# Editing a minibinder against a HEAT repeat protein

The starting design is a 70-residue minibinder that lays two helices against a helical face of its target, a HEAT repeat domain-containing protein from Chloroflexota.

Target sequence: MPEFNEEANKYDELKKMANIATDLQLSGKIRVQAINLLGDMATHESLLVLLNLAANDKLPIEERDLALKRAREIIKKGR

Starting design: SSWAREFLRVLRSIPPDADGLIYELAEVFVEFTEGRDEEAREAFLERLKASDSPVLRKFAREAEEIIAAQ

The two are predicted to dock like this:
């Protein structure tokens, strides 16, 4: 259990989900799964990723909307 | 303020006919700014209502409606 790898693991997972969520070669179902996992991470960093997805005009409107809904949930939890 | 810059960046990316996206961003904005500097929030929305961008004006009106409904 290498504790010194905890931040690197979280960063790797964040980057992986962000890459999947922006990959238009993948199905929308898979991108939606990545967006939902980013929402479940519920960290300051995953919130920033979700807001960047909402700003990504290459994504379908429905996926940008989902990113905003998950972002709002993270903000609400931090209250 | 840094949050204003971030919200403007997202707003600039929204097509004029994406009413649902504008509304959802307004929900995020109200949730994010609640309990923060209300004067800055009010001033930001007043500035957006005066914008010659229809997206910014619509966002500001949606945000004000959400605030009023609380």

Binder helix 1 meets target N52, A54, A55 and R64. Helix 2 covers target L68 and I75 and pairs glutamates with target R72 and R79. All structures and binding outcomes here are computed predictions, not measurements.

Every edit is made to the reference, the best binder so far, and carries forward only if the new design replaces it.

## V28L and E34Y

Binder V28, in helix 2, rests against target L68 and R72, while loop residue E34 has a backbone hydrogen bond with target R79. True or false: these edits change binding very little?

False; predicted binding deteriorates sharply. No reliable pose emerges, so contacts cannot show which edit is responsible.

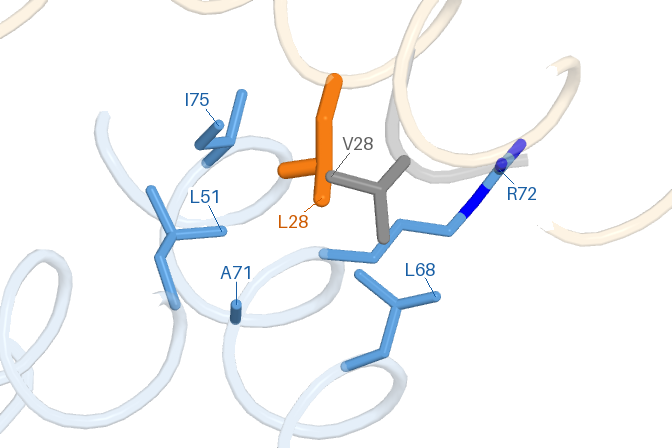
V28L is shown with the old side chain gray, the new one orange, and target residues including L68, R72 and I75 blue. Here and below, any dashes link polar atoms that lie close in one sampled model; the text goes by what most predictions agree on, which may be fewer bonds.

## R9K and E31D

In helix 1, R9 hydrogen-bonds to target N52; in helix 2, E31 forms salt bridges with target R72 and R79. Would this design be preferred over the reference?

No, the reference is predicted to bind far better. The design finds no settled placement. Both edits keep their charge, suggesting that reach or shape matters.

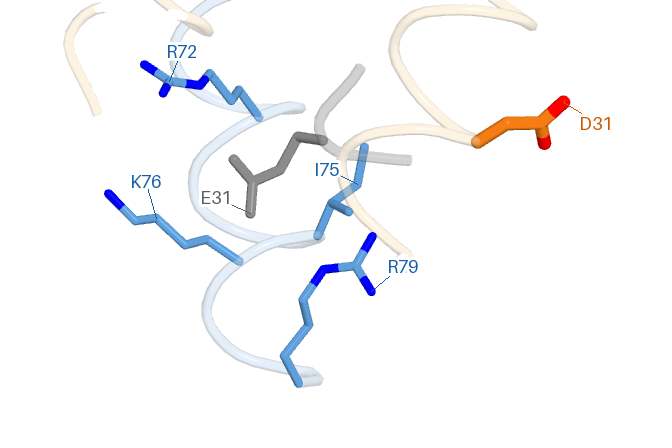
E31D is overlaid on the reference pose beside target R72 and R79.

## G20H

G20, in helix 2, only grazes target D65. Does histidine give the target a stronger partner?

No, a much weaker one is predicted, with no dependable pose. A bulky ring may not fit where glycine sits.

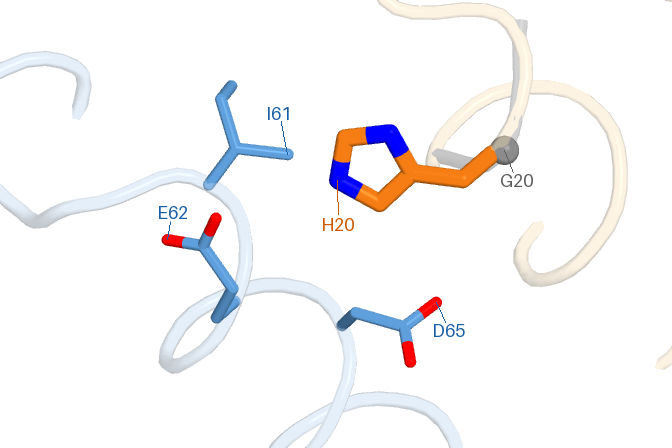
G20H is overlaid on the reference pose near target I61, E62 and D65.

## S2A and V28L

S2, in helix 1, has no steady target contact, and V28 touches target L68 and R72. True or false: this design binds less tightly than the reference?

False; it is predicted to bind far more tightly and becomes the reference. A2 meets target L48, and L28 touches target L68, A71 and I75. Binder W3, E6 and V10 gain contact with target L51, although R9 loses target N52 and L21 loses target L68. Broader nonpolar packing probably helps, but neither edit can be credited alone.

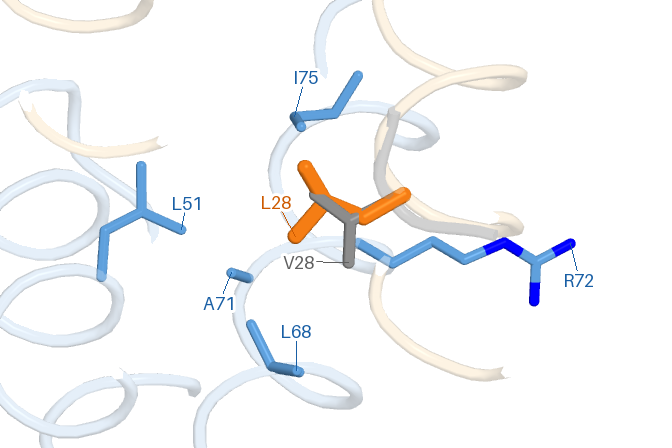
V28L appears among target L51, L68, A71, R72 and I75.

## E31D

Besides its salt bridges, E31 lies against target R72, I75 and K76. Is it true that shortening it to aspartate leaves binding about equal?

No; modelled binding is far worse, and the pose is uncertain. Aspartate is one carbon shorter and probably cannot reach the target arginines as well.

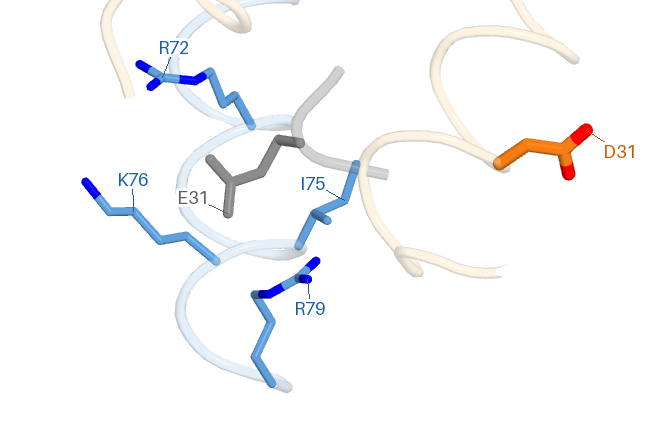
E31D is superimposed on the reference pose by target R72, I75, K76 and R79.

## A18V

Binder loop residue A18 brushes target I61. Gain, loss or no change from valine?

A large predicted loss, without a clear pose. The branched side chain may crowd the loop.

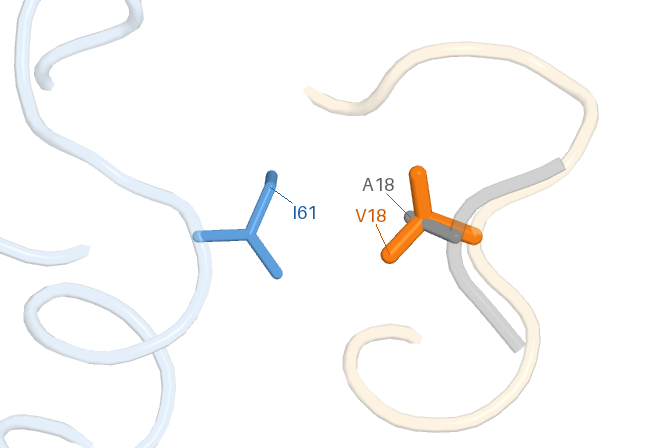
A18V appears beside target I61.

## L21P and E24R

In helix 2, L21 touches target I61, R64 and D65. E24 lies against target L68 and K69, near the similarly charged D65. True or false: these edits make little difference?

False; computed binding falls steeply, leaving no trustworthy pose. Proline may disrupt the helix, though its effect is not isolated.

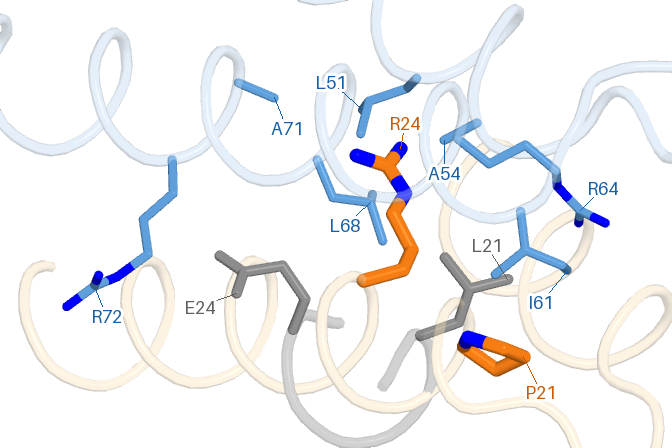
L21P and E24R are overlaid on the reference pose near target I61, R64 and L68.

## I14K

Binder loop residue I14 makes only glancing contact with target R64. Would the lysine design be preferred?

No, the reference is expected to bind far better. The pose is unresolved; removing a nonpolar side chain may loosen the loop.

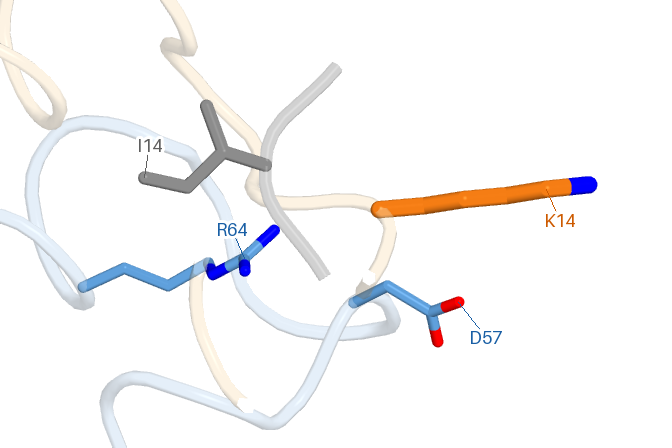
I14K is placed on the reference pose near target D57 and R64.

## W3A and L21R

W3, in helix 1, leans on target L51, and L21 spans target I61, R64 and D65. Do these edits make a stronger partner?

No, a far weaker one in the model, with no definite placement. Losing the large ring could hurt, as could putting positive charge near target R64.

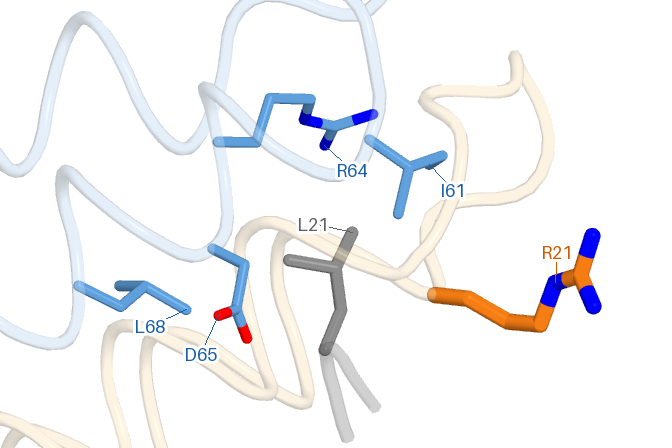
L21R is overlaid on the reference pose by target I61, R64 and D65.

## F32L

F32, in helix 2, rests on target I75. True or false: the leucine design binds less tightly?

True; predicted binding is much weaker. L32 still touches target I75, while R9 regains target N52 and L28 meets target R72. However, A2 loses target L48, and E6 and V10 lose target L51. Phenylalanine may help seat the whole binder, including helix 1.

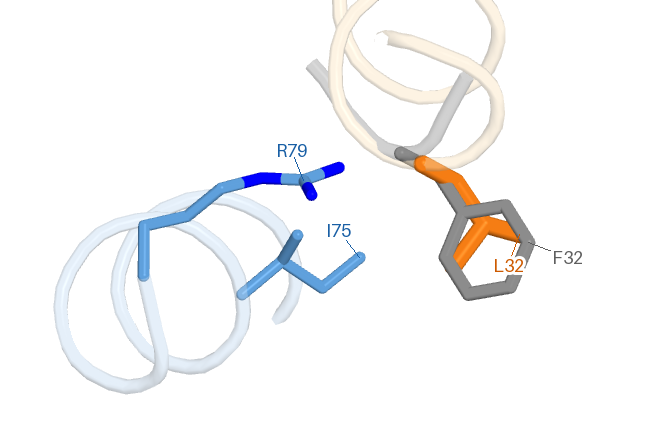
F32L appears beside target I75 and R79.

## W3D and L21A

W3 contacts target L51, and L21 covers target I61, R64 and D65. Is it true that this design and the reference bind about equally?

No; the design is predicted to bind far worse and lacks a convincing pose. Both edits remove nonpolar bulk, so either could be costly.

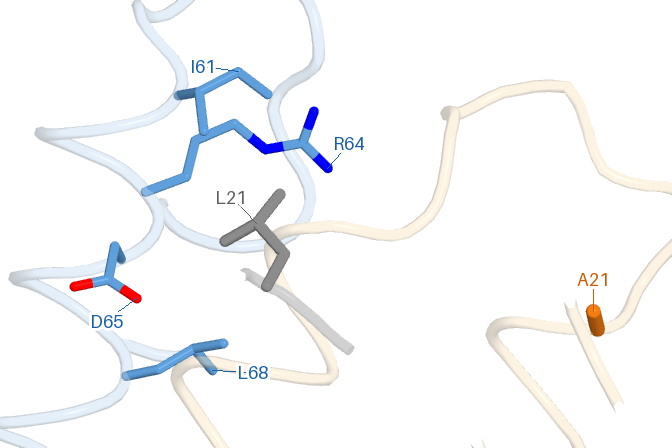
L21A is superimposed on the reference pose near target I61, R64 and D65.

## E27Y

E27, in helix 2, lies along target R72 and forms a salt bridge with it. Gain, loss or no change from tyrosine?

A large computed loss, with the placement in doubt. The likely reason is that neutral tyrosine cannot replace the charge pairing.

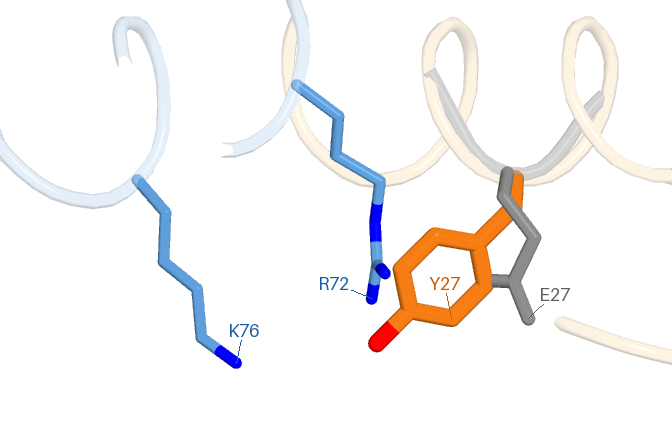
E27Y is overlaid on the reference pose beside target R72 and K76.

## E6L

E6, in helix 1, touches target L51. True or false: leucine changes binding very little?

False; predicted binding deteriorates greatly, and no firm pose emerges. Leucine would seem to suit a nonpolar neighbor, so the contacts do not explain this result.

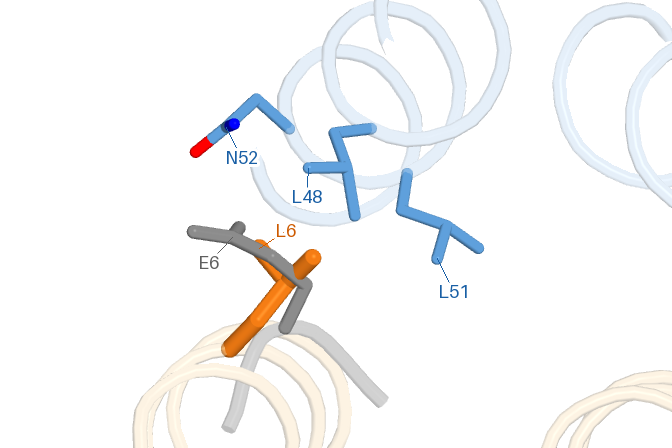
E6L appears near target L48, L51 and N52.

## A18V and E24R

A18 skims target I61, while E24 touches target L68 and K69 close to D65. Would this design be preferred over the reference?

No, the reference binds far better in the model. V18 nestles against target I61, and R24 forms a salt bridge with target D65 but approaches the target's positive K69. Binder A2, W3 and E6 lose their contacts with target L48 and L51, which may outweigh the gains. Since A18V is harmful alone, arginine need not be at fault.

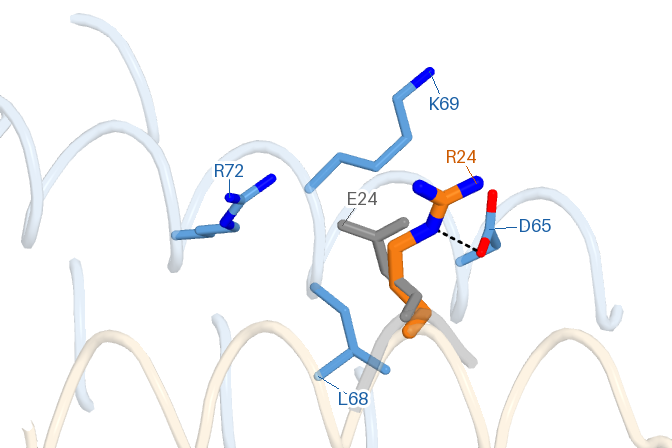
E24R appears among target D65, L68, K69 and R72.

## G35E

G35, in the loop after helix 2, has no lasting target contact. Does glutamate give the target a stronger partner?

No, a much weaker one is expected, without a reliable pose. Contacts offer no explanation, though the loop may need glycine's flexibility.

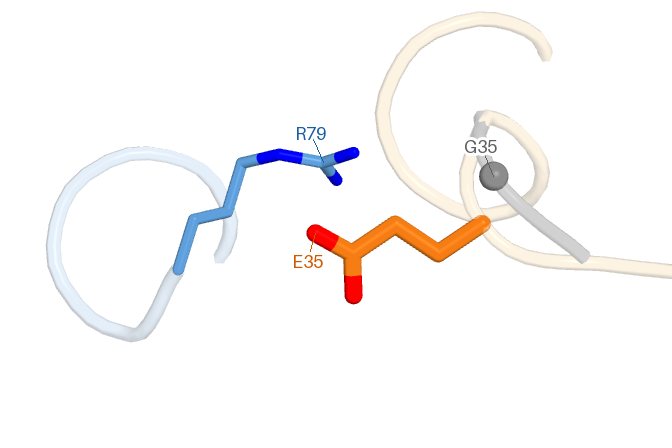
G35E is placed on the reference pose near target R79.

## G20Q and F32Y

G20 lightly touches target D65, and F32 sits against target I75. True or false: this design binds less tightly?

True; modelled binding is far weaker, and the pose is unsettled. Added bulk at binder position 20 or a hydroxyl near target I75 could be responsible.

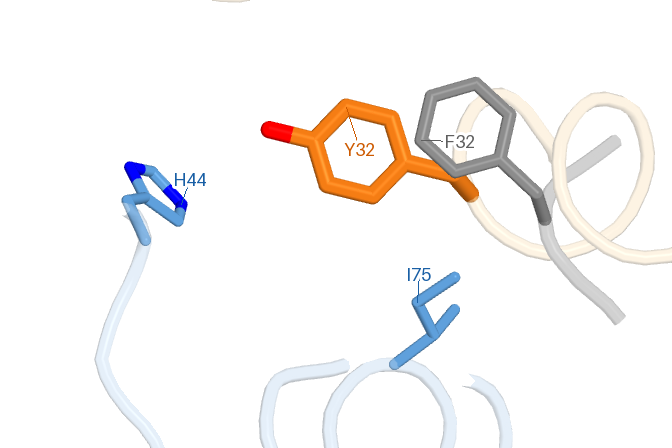
F32Y appears with target H44 and I75.

## I14G

I14 scarcely reaches target R64. Is it true that the glycine design and the reference bind about equally?

No; predicted binding is far worse, with no clear placement. Together with I14K, this suggests that isoleucine supports the binder's own structure.

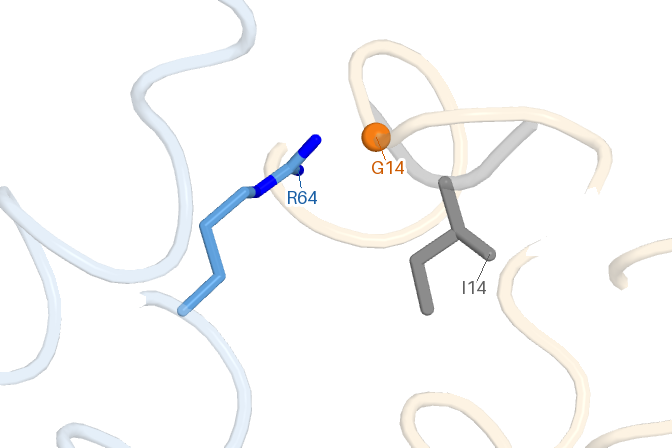
I14G is overlaid on the reference pose beside target R64.

## E24S

E24 rests on target L68 and K69, with its negative charge near target D65. Gain, loss or no change from serine?

A predicted gain, and this design becomes the reference. S24 hydrogen-bonds to target D65 and still touches target L68, while binder L28 trades target L68 for R72. Replacing charge repulsion with a hydrogen bond probably explains the improvement.

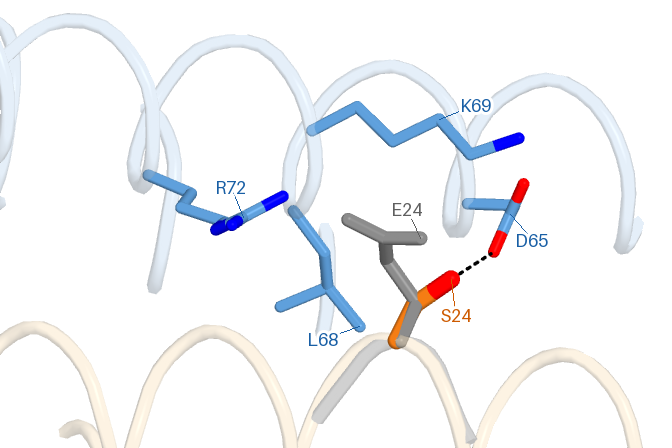
E24S appears among target D65, L68, K69 and R72.

## What this target wants from a binder

The best design carries S2A, E24S and V28L. It is predicted to bind far better than the start, with a confidently modelled interface.

Final design: SAWAREFLRVLRSIPPDADGLIYSLAELFVEFTEGRDEEAREAFLERLKASDSPVLRKFAREAEEIIAAQ

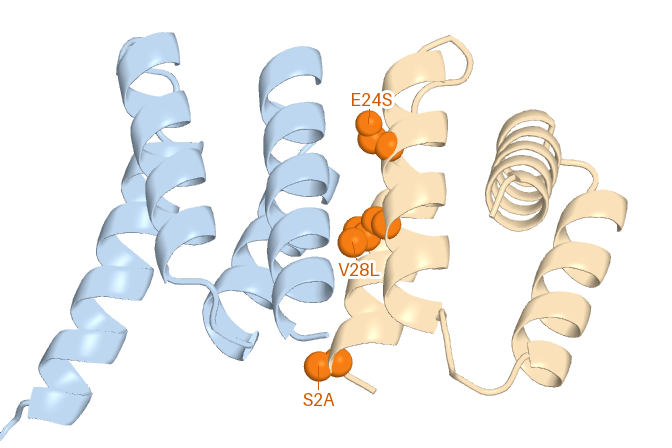
The final complex shows the target in pale blue and the binder in pale orange, with the S2A, E24S and V28L side chains as orange spheres.

The predictions favor nonpolar packing from both binder helices. In helix 1, A2, W3 and V10 cover target L48, L51, A54 and A55, with E6 alongside. In helix 2, L21 meets target I61, L25 meets target L68, and L28 and aromatic F32 share target I75.

Around that packing, they favor matched polar groups: full-length glutamates at binder positions 27 and 31 for target R72 and R79, and a small, neutral serine at 24 for target D65. Binder S13, never edited, keeps its hydrogen bonds to target R64.

They disfavor shortening binder E31, replacing E27 with tyrosine or E6 with leucine, exchanging F32, and enlarging A18, G20 or G35. Binder I14 is also best kept, even though it hardly meets the target.